Target: the antirestriction protein ArdA from Campylobacter, or possibly one domain of it: MLDIGAVCIASWGSYNTCNETEATLGVWVDFNDFEELSEIEEHLKNRHGFDIDGIDEELFIIDDDNGLYPYDADLASAWERYEILKNIDINILKILSDSENIRSMDLDELEKIGDNYIFYSDYTFYDYSVEIFKECYEKEIPDNLKAYIDYDAFARDLGFSCHYIESSDGLLIECA

Starting minibinder: MDDAVVEQFLERAEDVLELIAEASRNGPNYPAVQEIKRKMQRLKQFAALHPPDVGDPDFFPRVLAIVNEEWDKFRSR

In silico complex, binder last:
């Protein structure tokens, strides 16, 4: 399951001194565990020994395993991005993270993702196309002819005019 | 154009408009918004797959414009 809040936080001050402390190597946190940025800084200070008021003042995202954050983003910028990401359907993010470069999207682009896509669980585009054909044309076709319908041809034609992304997690249809 | 096709299109459009009105009264929630989006997309797909009536080729586009306008009002609030 995609964890949009899982990031690794390091400090530039400690990183640049080549000390092998937690502030140099990074500490994994989950943004979902916190209500505001100051709670994360307090956690790093109290539980992990970060010198927040000193050499560890400049915090950044050294790593994530979700592909959703710009490389080396400062912590405040990453938190702002998380506030947007947490409001987007996780299924849409999961498929887009595999096929699009979400890291490079600005905040305005991210805010629109949730409304721009419809998620279909366990669908292929073929499944969607068959469903569309049945909704639109089934009443018009005599029962004795239904076995001869070329759904592959229909799906190919529909695919030229429909923007979609297929994945093992399901199907996204772009709302245009 | 087949009267059954037009009737089906209008029935679906009315269902979508009713869902938007209901969501506007009750406040948006994620499931309701997703259902409206899905039905709007399916309505557009239905219209695209049925050639326009030679007598009134803009009929489905005009109905879709009404649906889109109500959706935009709902989402911009």
């Amino acid at each position: 399951m995609l964890d949009i809040g899982a990031v690794c936080i390091a400090s530039w001050g400690s990183y640049n001194t080549c000390n092998e402390t937690e502030a140099t190597l990074g500490v994994w946190v989950d943004f979902n565990d916190f209500e505001e940025l100051s709670e994360i800084e307090e956690h790093l200070k109290n539980r992990h020994g970060f010198d927040i008021d000193g050499i560890d003042e400049e915090l950044f995202i050294i790593d994530d395993d979700n592909g959703l954050y710009p490389y080396d983003a400062d912590l405040a910028s990453a938190w702002e991005r998380y506030e947007i990401l947490k409001n987007i359907d996780i299924n849409i993010l999961k498929i887009l993270s595999d096929s699009e470069n979400i890291r490079s999207m600005d905040l305005d682009e991210l805010e629109k993702i949730g409304d721009n896509y419809i998620f279909y669980s366990d669908y292929t585009f073929y499944d969607y196309s068959v469903e569309i054909f049945k909704e639109c044309y089934e009443k018009e076709i005599p029962d004795n002819l239904k076995a001869y319908i070329d759904y592959d041809a229909f799906a190919r034609d529909l695919g030229f005019s429909c923007h979609y992304i297929e994945s093992s997690d399901g199907l996204l249809i772009e709302c245009a | 154009m087949d009267d059954a096709v037009v009737e089906q299109f209008l029935e679906r459009a009315e269902d979508v408009l009713e869902l938007i009105a209901e969501a506007s009264r009750n406040g948006p929630n994620y499931p309701a918004v997703q259902e409206i989006k899905r039905k709007m997309q399916r309505l557009k797909q239905f219209a695209a797959l049925h050639p326009p009536d030679v007598g009134d080729p803009d009929f489905f586009p005009r109905v879709l414009a009404i649906v889109n306008e109500e959706w935009d009002k709902f989402r911009s609030r």

All structures and binding outcomes here are computed, not measured.

## Design 1

Is the combination Gln45→Tyr, His50→Ala and Arg75→Lys predicted to raise affinity?

Result: No, predicted affinity falls. In the starting binder, Gln45 hydrogen-bonds to target Tyr128 and rests against Ile132, His50 touches target Cys136, and Arg75 forms a salt bridge with target Asp115. The variant cannot be placed reliably, so its contacts offer no explanation. The starting design remains the running best.

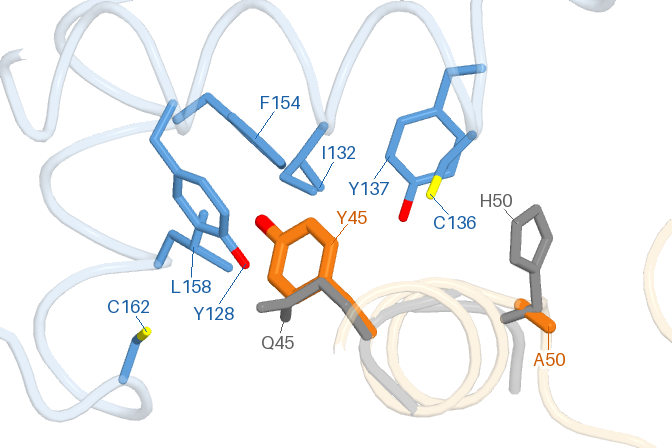
Gln45→Tyr and His50→Ala overlaid on the earlier pose near target Tyr128, Ile132 and Cys136, with old side chains gray, new ones orange and target residues blue. Here and below, any dashes link polar atoms that lie close in one sampled model; the description keeps to bonds found in a majority of the models.

## Design 2

How does Lys37→Met stack up against the running best on predicted binding?

Result: Far behind it. Binder Lys37, on helix 2, hydrogen-bonds to the backbone of target Gly114 and Tyr117 and lies against Asp115 and Ile118. Methionine has a similar shape but lacks the charged amino group. No dependable pose emerges, probably because those hydrogen bonds anchor the binder.

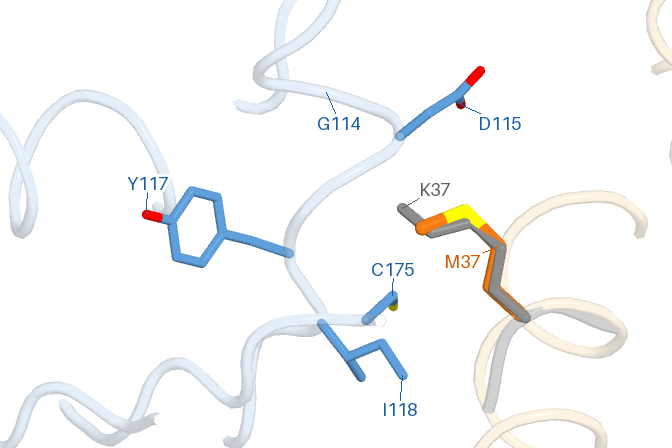
Lys37→Met overlaid on the earlier pose beside target Gly114, Asp115, Tyr117 and Ile118.

## Design 3

True or false: with Arg38→Lys, Arg75→Lys and Ser76→Ala, the binder is predicted to bind less tightly than the running best.

Result: False; it is predicted to bind more tightly. Binder Arg38 only grazes target Ile118 and Tyr120, whereas Lys38 settles against them. Lys75 keeps the salt bridge to target Asp115, and position 76 makes no lasting contact either way. Binder Lys37 loses its bond to target Tyr117, and Leu49 its contact with target Phe154. Closer packing at 38 may help, but no replacement is isolated. All three carry forward as the running best.

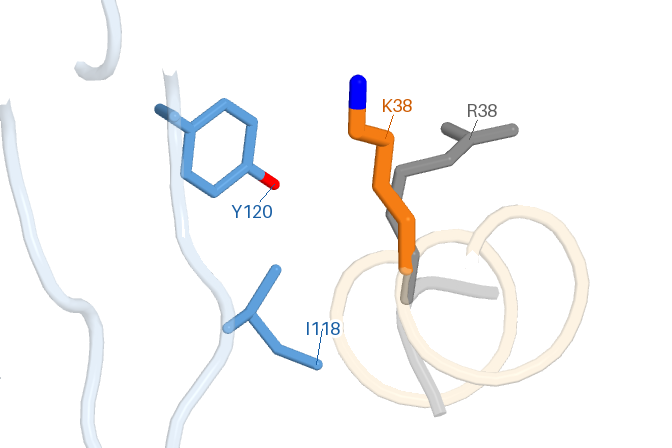
Arg38→Lys beside target Ile118 and Tyr120.

## Design 4

Do Lys38→Glu, Gln41→Asn and Gln45→Ala together improve predicted binding?

Result: No, they bring a large regression. Binder Glu38 gains a hydrogen bond to target Tyr120 but leaves Ile118. Asn41 still bonds to target Tyr128 but no longer reaches Tyr120 or Ile173. Ala45 gives up its bond to target Tyr128 and only brushes Ile132. Shorter side chains plausibly leave this hydrophobic surface underfilled.

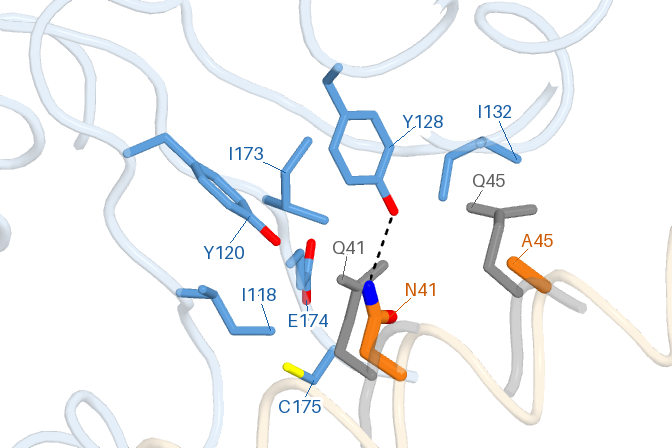
Gln41→Asn and Gln45→Ala near target Ile118, Tyr128, Ile132 and Ile173.

## Design 5

Is Tyr30→Phe with Lys38→Arg and Arg42→Ala a predicted gain in affinity?

Result: No, computed affinity drops. Binder Phe30 lacks the hydroxyl that bonded to target Asp89, and Ala42 cannot form arginine's salt bridges to target Glu131 and Glu135. The binder adopts another pose, with Phe30 against target Phe133, Cys136, Tyr137 and Phe154, and Arg38 against target Cys175. This rearrangement obscures each replacement's share.

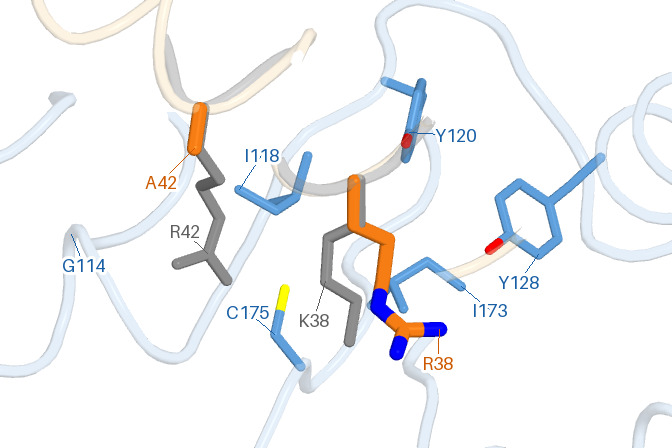
Arg42→Ala and Lys38→Arg, with the old binder overlaid on the new pose, near target Gly114, Ile118 and Cys175.

## Design 6

Where does Leu49→Glu stand against the running best on predicted binding?

Result: Well behind it. Binder Leu49, late in helix 2, makes a backbone hydrogen bond with target Tyr137, and in the starting design it also nestles against Cys136, Tyr137 and Phe154. The variant has no trustworthy pose. A likely reason is the cost of burying a carboxylate in this hydrophobic patch.

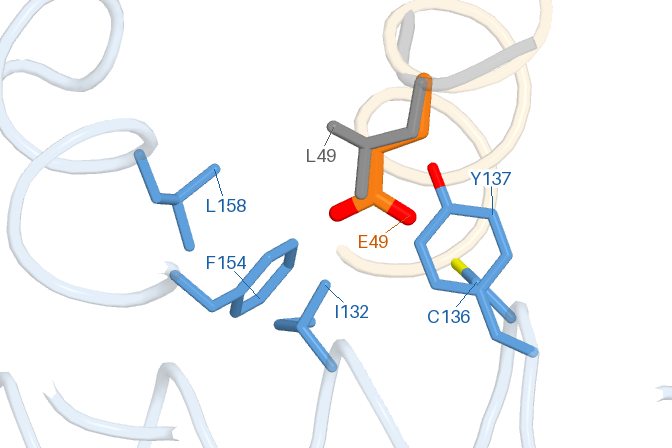
Leu49→Glu overlaid on the earlier pose beside target Cys136, Tyr137 and Phe154.

## Design 7

True or false: Arg12→Asp, Arg42→His and Leu49→Tyr together weaken predicted binding.

Result: True, by a wide margin. Binder Arg12 and Arg42 pair with target Glu135, and Arg42 also with Glu131. Aspartate and a mostly neutral histidine leave these charges without partners, while Tyr49 brings a larger ring beside target Tyr137. Charge mismatch or crowding could be responsible, but without a reliable pose the cause stays open.

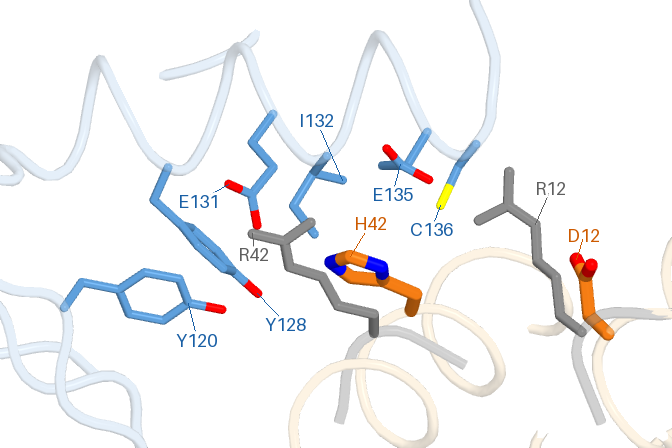
Arg42→His and Arg12→Asp near target Tyr120, Glu131 and Glu135.

## Design 8

Does the variant with Arg12→Leu, Gln41→His and Arg42→Ala represent a predicted improvement?

Result: No, a steep regression. Binder Leu12 and Ala42 give up the salt bridges to target Glu135, and Ala42 also loses Tyr120, Glu131 and Ile132. His41 keeps glutamine's packing and its bond to target Tyr128, but binder Gln45 stops bonding to that tyrosine. New contacts from binder Gln8 and Glu11 to target Lys139 apparently cannot compensate.

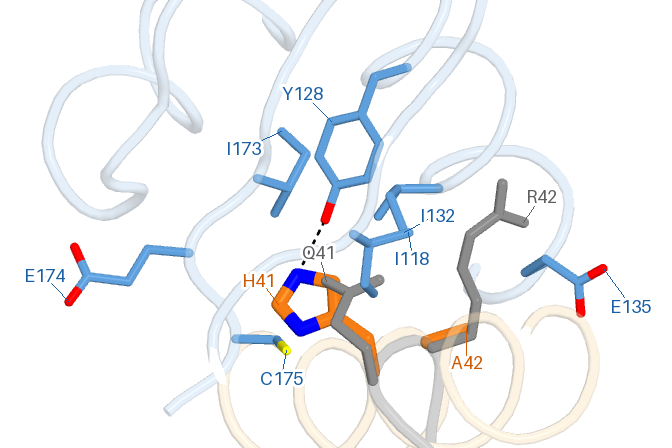
Gln41→His and Arg42→Ala near target Ile118, Tyr128 and Glu135.

## Design 9

Are Lys38→Glu, Arg42→Val and Phe46→Trp together predicted to increase affinity?

Result: No, they lower predicted affinity. Binder Glu38 touches target Tyr120 but loses Ile118. Val42 leans on target Glu135 with none of arginine's polar bonds, while Trp46 keeps target Cys136 and adds Glu135. Trading positive charges for a negative one may suit this acidic target poorly.

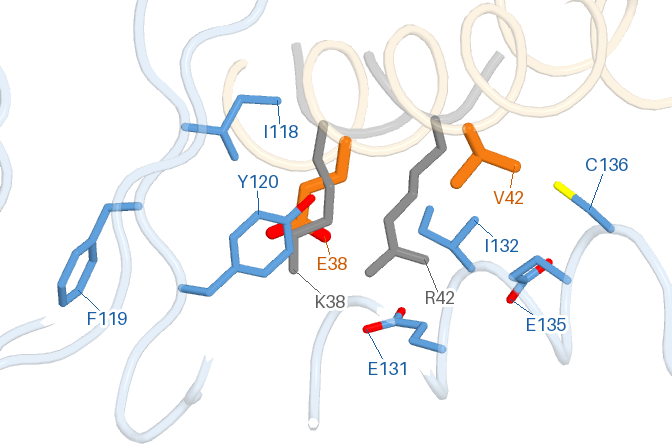
Arg42→Val and Lys38→Glu near target Ile118, Tyr120, Glu131 and Glu135.

## Design 10

How does the variant with Gln8→Arg, Arg12→Leu and Arg42→Ile compare with the running best on predicted binding?

Result: It is ahead. Binder Leu12 and Ile42 lose their predecessors' salt bridges, though Ile42 still presses against target Glu135. Where Gln8 hardly made contact, binder Arg8 now forms a salt bridge with target Glu135 and bonds to its backbone, despite the like charge of nearby Lys139. Binder Glu11 pairs with that lysine, and Lys37 regains target Tyr117.

Designs 8 and 9 also lacked Arg42 but had no Arg8, which suggests that Glu135 benefits from a positive partner, although no replacement is isolated. All three enter the new running best.

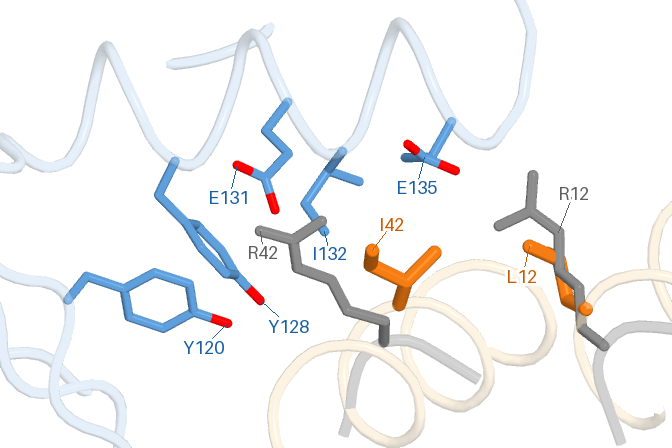
Arg42→Ile and Arg12→Leu near target Glu131, Ile132 and Glu135.

## Design 11

True or false: the Lys37→Phe variant is expected to bind less tightly than the running best.

Result: True; it is expected to bind much less tightly. The ring cannot reproduce lysine's hydrogen bonds to the backbone of target Gly114 and Tyr117. The binder shifts, bringing Phe37 against target Glu131, Ile132, Glu135 and Cys136. As with methionine, hydrophobic bulk seems a poor substitute for the amino group.

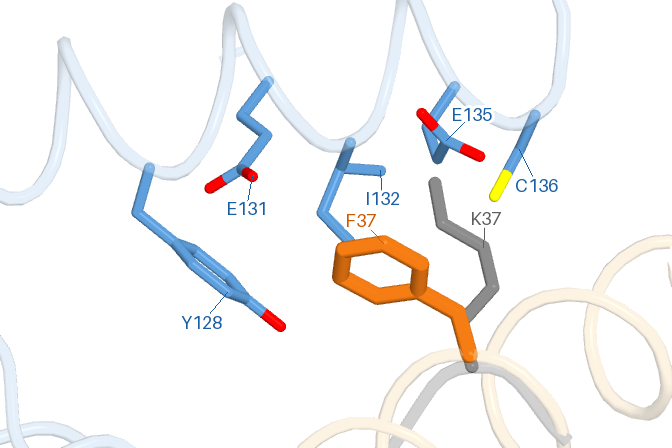
Lys37→Phe, with the old binder overlaid on the new pose, near target Glu131, Ile132, Glu135 and Cys136.

## Design 12

Do Tyr30→Glu, Gln41→Met and Leu49→Ile improve modelled binding?

Result: No, this is a regression. Binder Glu30 loses tyrosine's hold on target Asp89, perhaps through like-charge repulsion. Met41 lies against target Ile118, Ile173 and Cys175 but drops the bond to Tyr128, and Ile49 trades target Tyr137 for Leu158. Binder Arg8 and Glu11 also lose their salt bridges, so the cost may be spread widely.

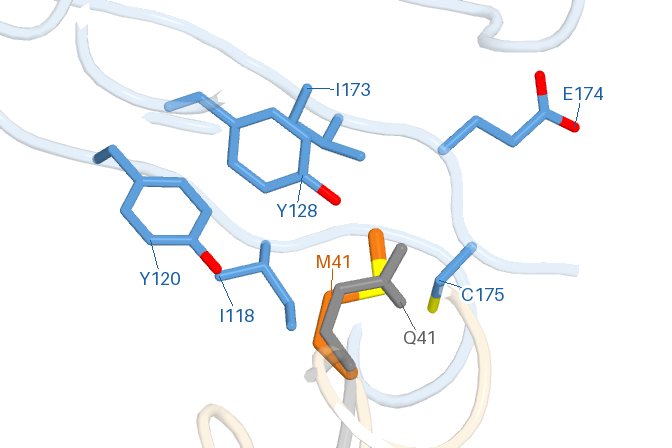
Gln41→Met among target Ile118, Tyr128, Ile173 and Cys175.

## Design 13

Is the set Glu11→Asp, Gln41→Thr and Phe46→Leu a predicted gain in affinity?

Result: No, it reduces predicted affinity. Binder Asp11 loses the salt bridge to target Lys139, and Thr41 only skims target Ile118 and Tyr128, with no hydrogen bond. Leu46 keeps target Cys136 and adds Tyr137. Lost reach at 11 and 41 is a plausible explanation.

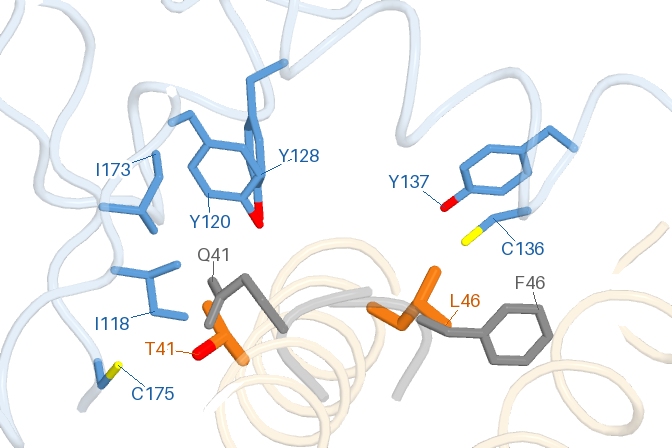
Gln41→Thr and Phe46→Leu near target Ile118, Tyr128, Cys136 and Tyr137.

## Design 14

How does Gln45→Trp measure up to the running best on predicted binding?

Result: It comes out ahead. Binder Trp45 retains the hydrogen bond to target Tyr128 and the contact with Ile132, and extends to Leu158, Ser161 and Cys162. Binder Gln41 lets go of target Tyr128 and picks up Cys175. The indole probably fills a largely hydrophobic hollow while its NH preserves the polar bond. Tyrosine here, in design 1, came with other replacements and cannot be judged alone. Trp45 joins the running best.

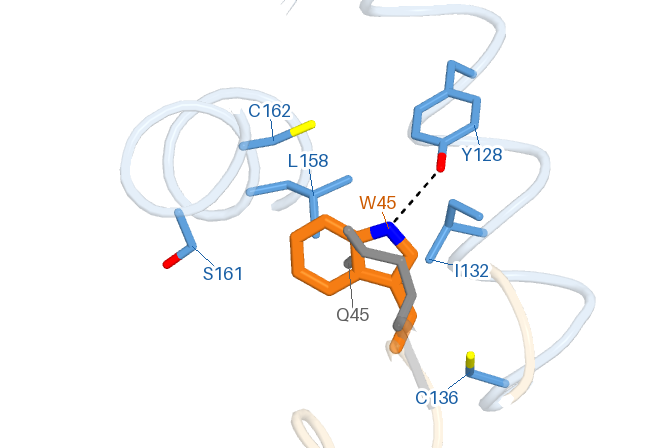
Gln45→Trp among target Tyr128, Ile132, Leu158, Ser161 and Cys162.

## Design 15

True or false: Lys38→Ile is predicted to loosen binding relative to the running best.

Result: False; predicted binding is roughly equal. Binder Ile38 keeps target Ile118 but loses Tyr120, suggesting that neither this contact nor the positive charge is essential here. Lys38 stays.

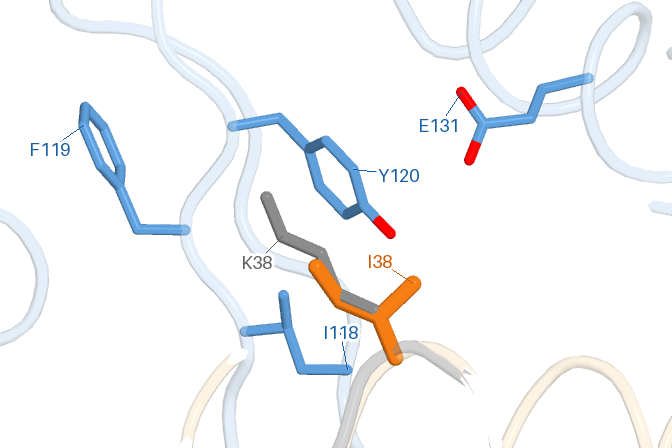
Lys38→Ile beside target Ile118 and Tyr120.

## Design 16

Does Lys38→Arg represent an improvement in predicted binding?

Result: No; it is neither better nor worse. Binder Arg38 rests against target Ile118 and Tyr120 as lysine does, so Lys38 is retained. This reversal also cautions against crediting design 3's gain to position 38 alone.

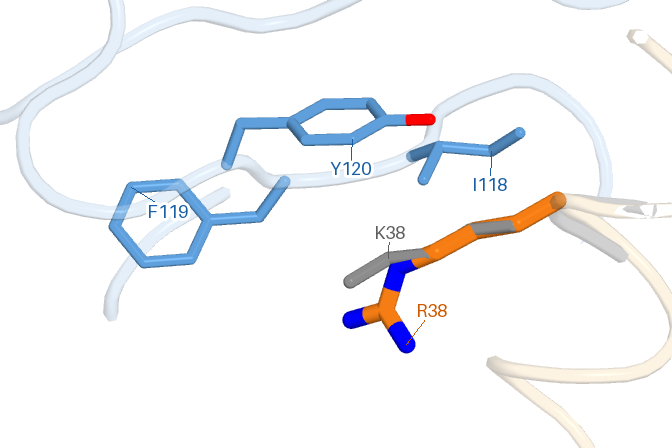
Lys38→Arg beside target Ile118, Phe119 and Tyr120.

## What the predictions favor

Design 14 is the overall best, with a confidently modelled interface and far better predicted binding than the start. It carries Gln8→Arg, Arg12→Leu, Arg38→Lys, Arg42→Ile, Gln45→Trp, Arg75→Lys and Ser76→Ala.

Final sequence: MDDAVVERFLELAEDVLELIAEASRNGPNYPAVQEIKKKMQILKWFAALHPPDVGDPDFFPRVLAIVNEEWDKFKAR

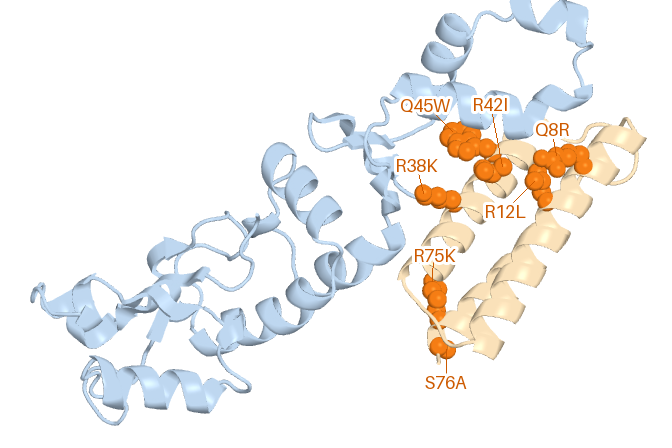
The whole final complex, with the target pale blue, the binder pale orange and side chains that differ from the start as orange spheres.

Binder helix 2 carries most of the interface, and single replacements give the firmest guidance. The predictions favor lysine at 37, bonding to the backbone of target Gly114 and Tyr117; tryptophan at 45, spanning target Tyr128, Ile132 and Leu158; and leucine rather than glutamate at 49, against target Cys136, Tyr137 and Phe154. Position 38 accepts lysine, arginine or isoleucine against target Ile118.

Combined replacements suggest, less firmly, keeping tyrosine at 30 for target Asp89, glutamine at 41 for target Ile118, and a positive partner for target Glu135, which binder Arg8 can supply. The best design also holds Phe46 against target Cys136 and Lys75 opposite target Asp115.

The predictions argue most clearly against hydrophobic replacements at 37 and a negative charge at 49, and more tentatively against shorter side chains at 41 or 45 and leaving target Glu135 unpaired.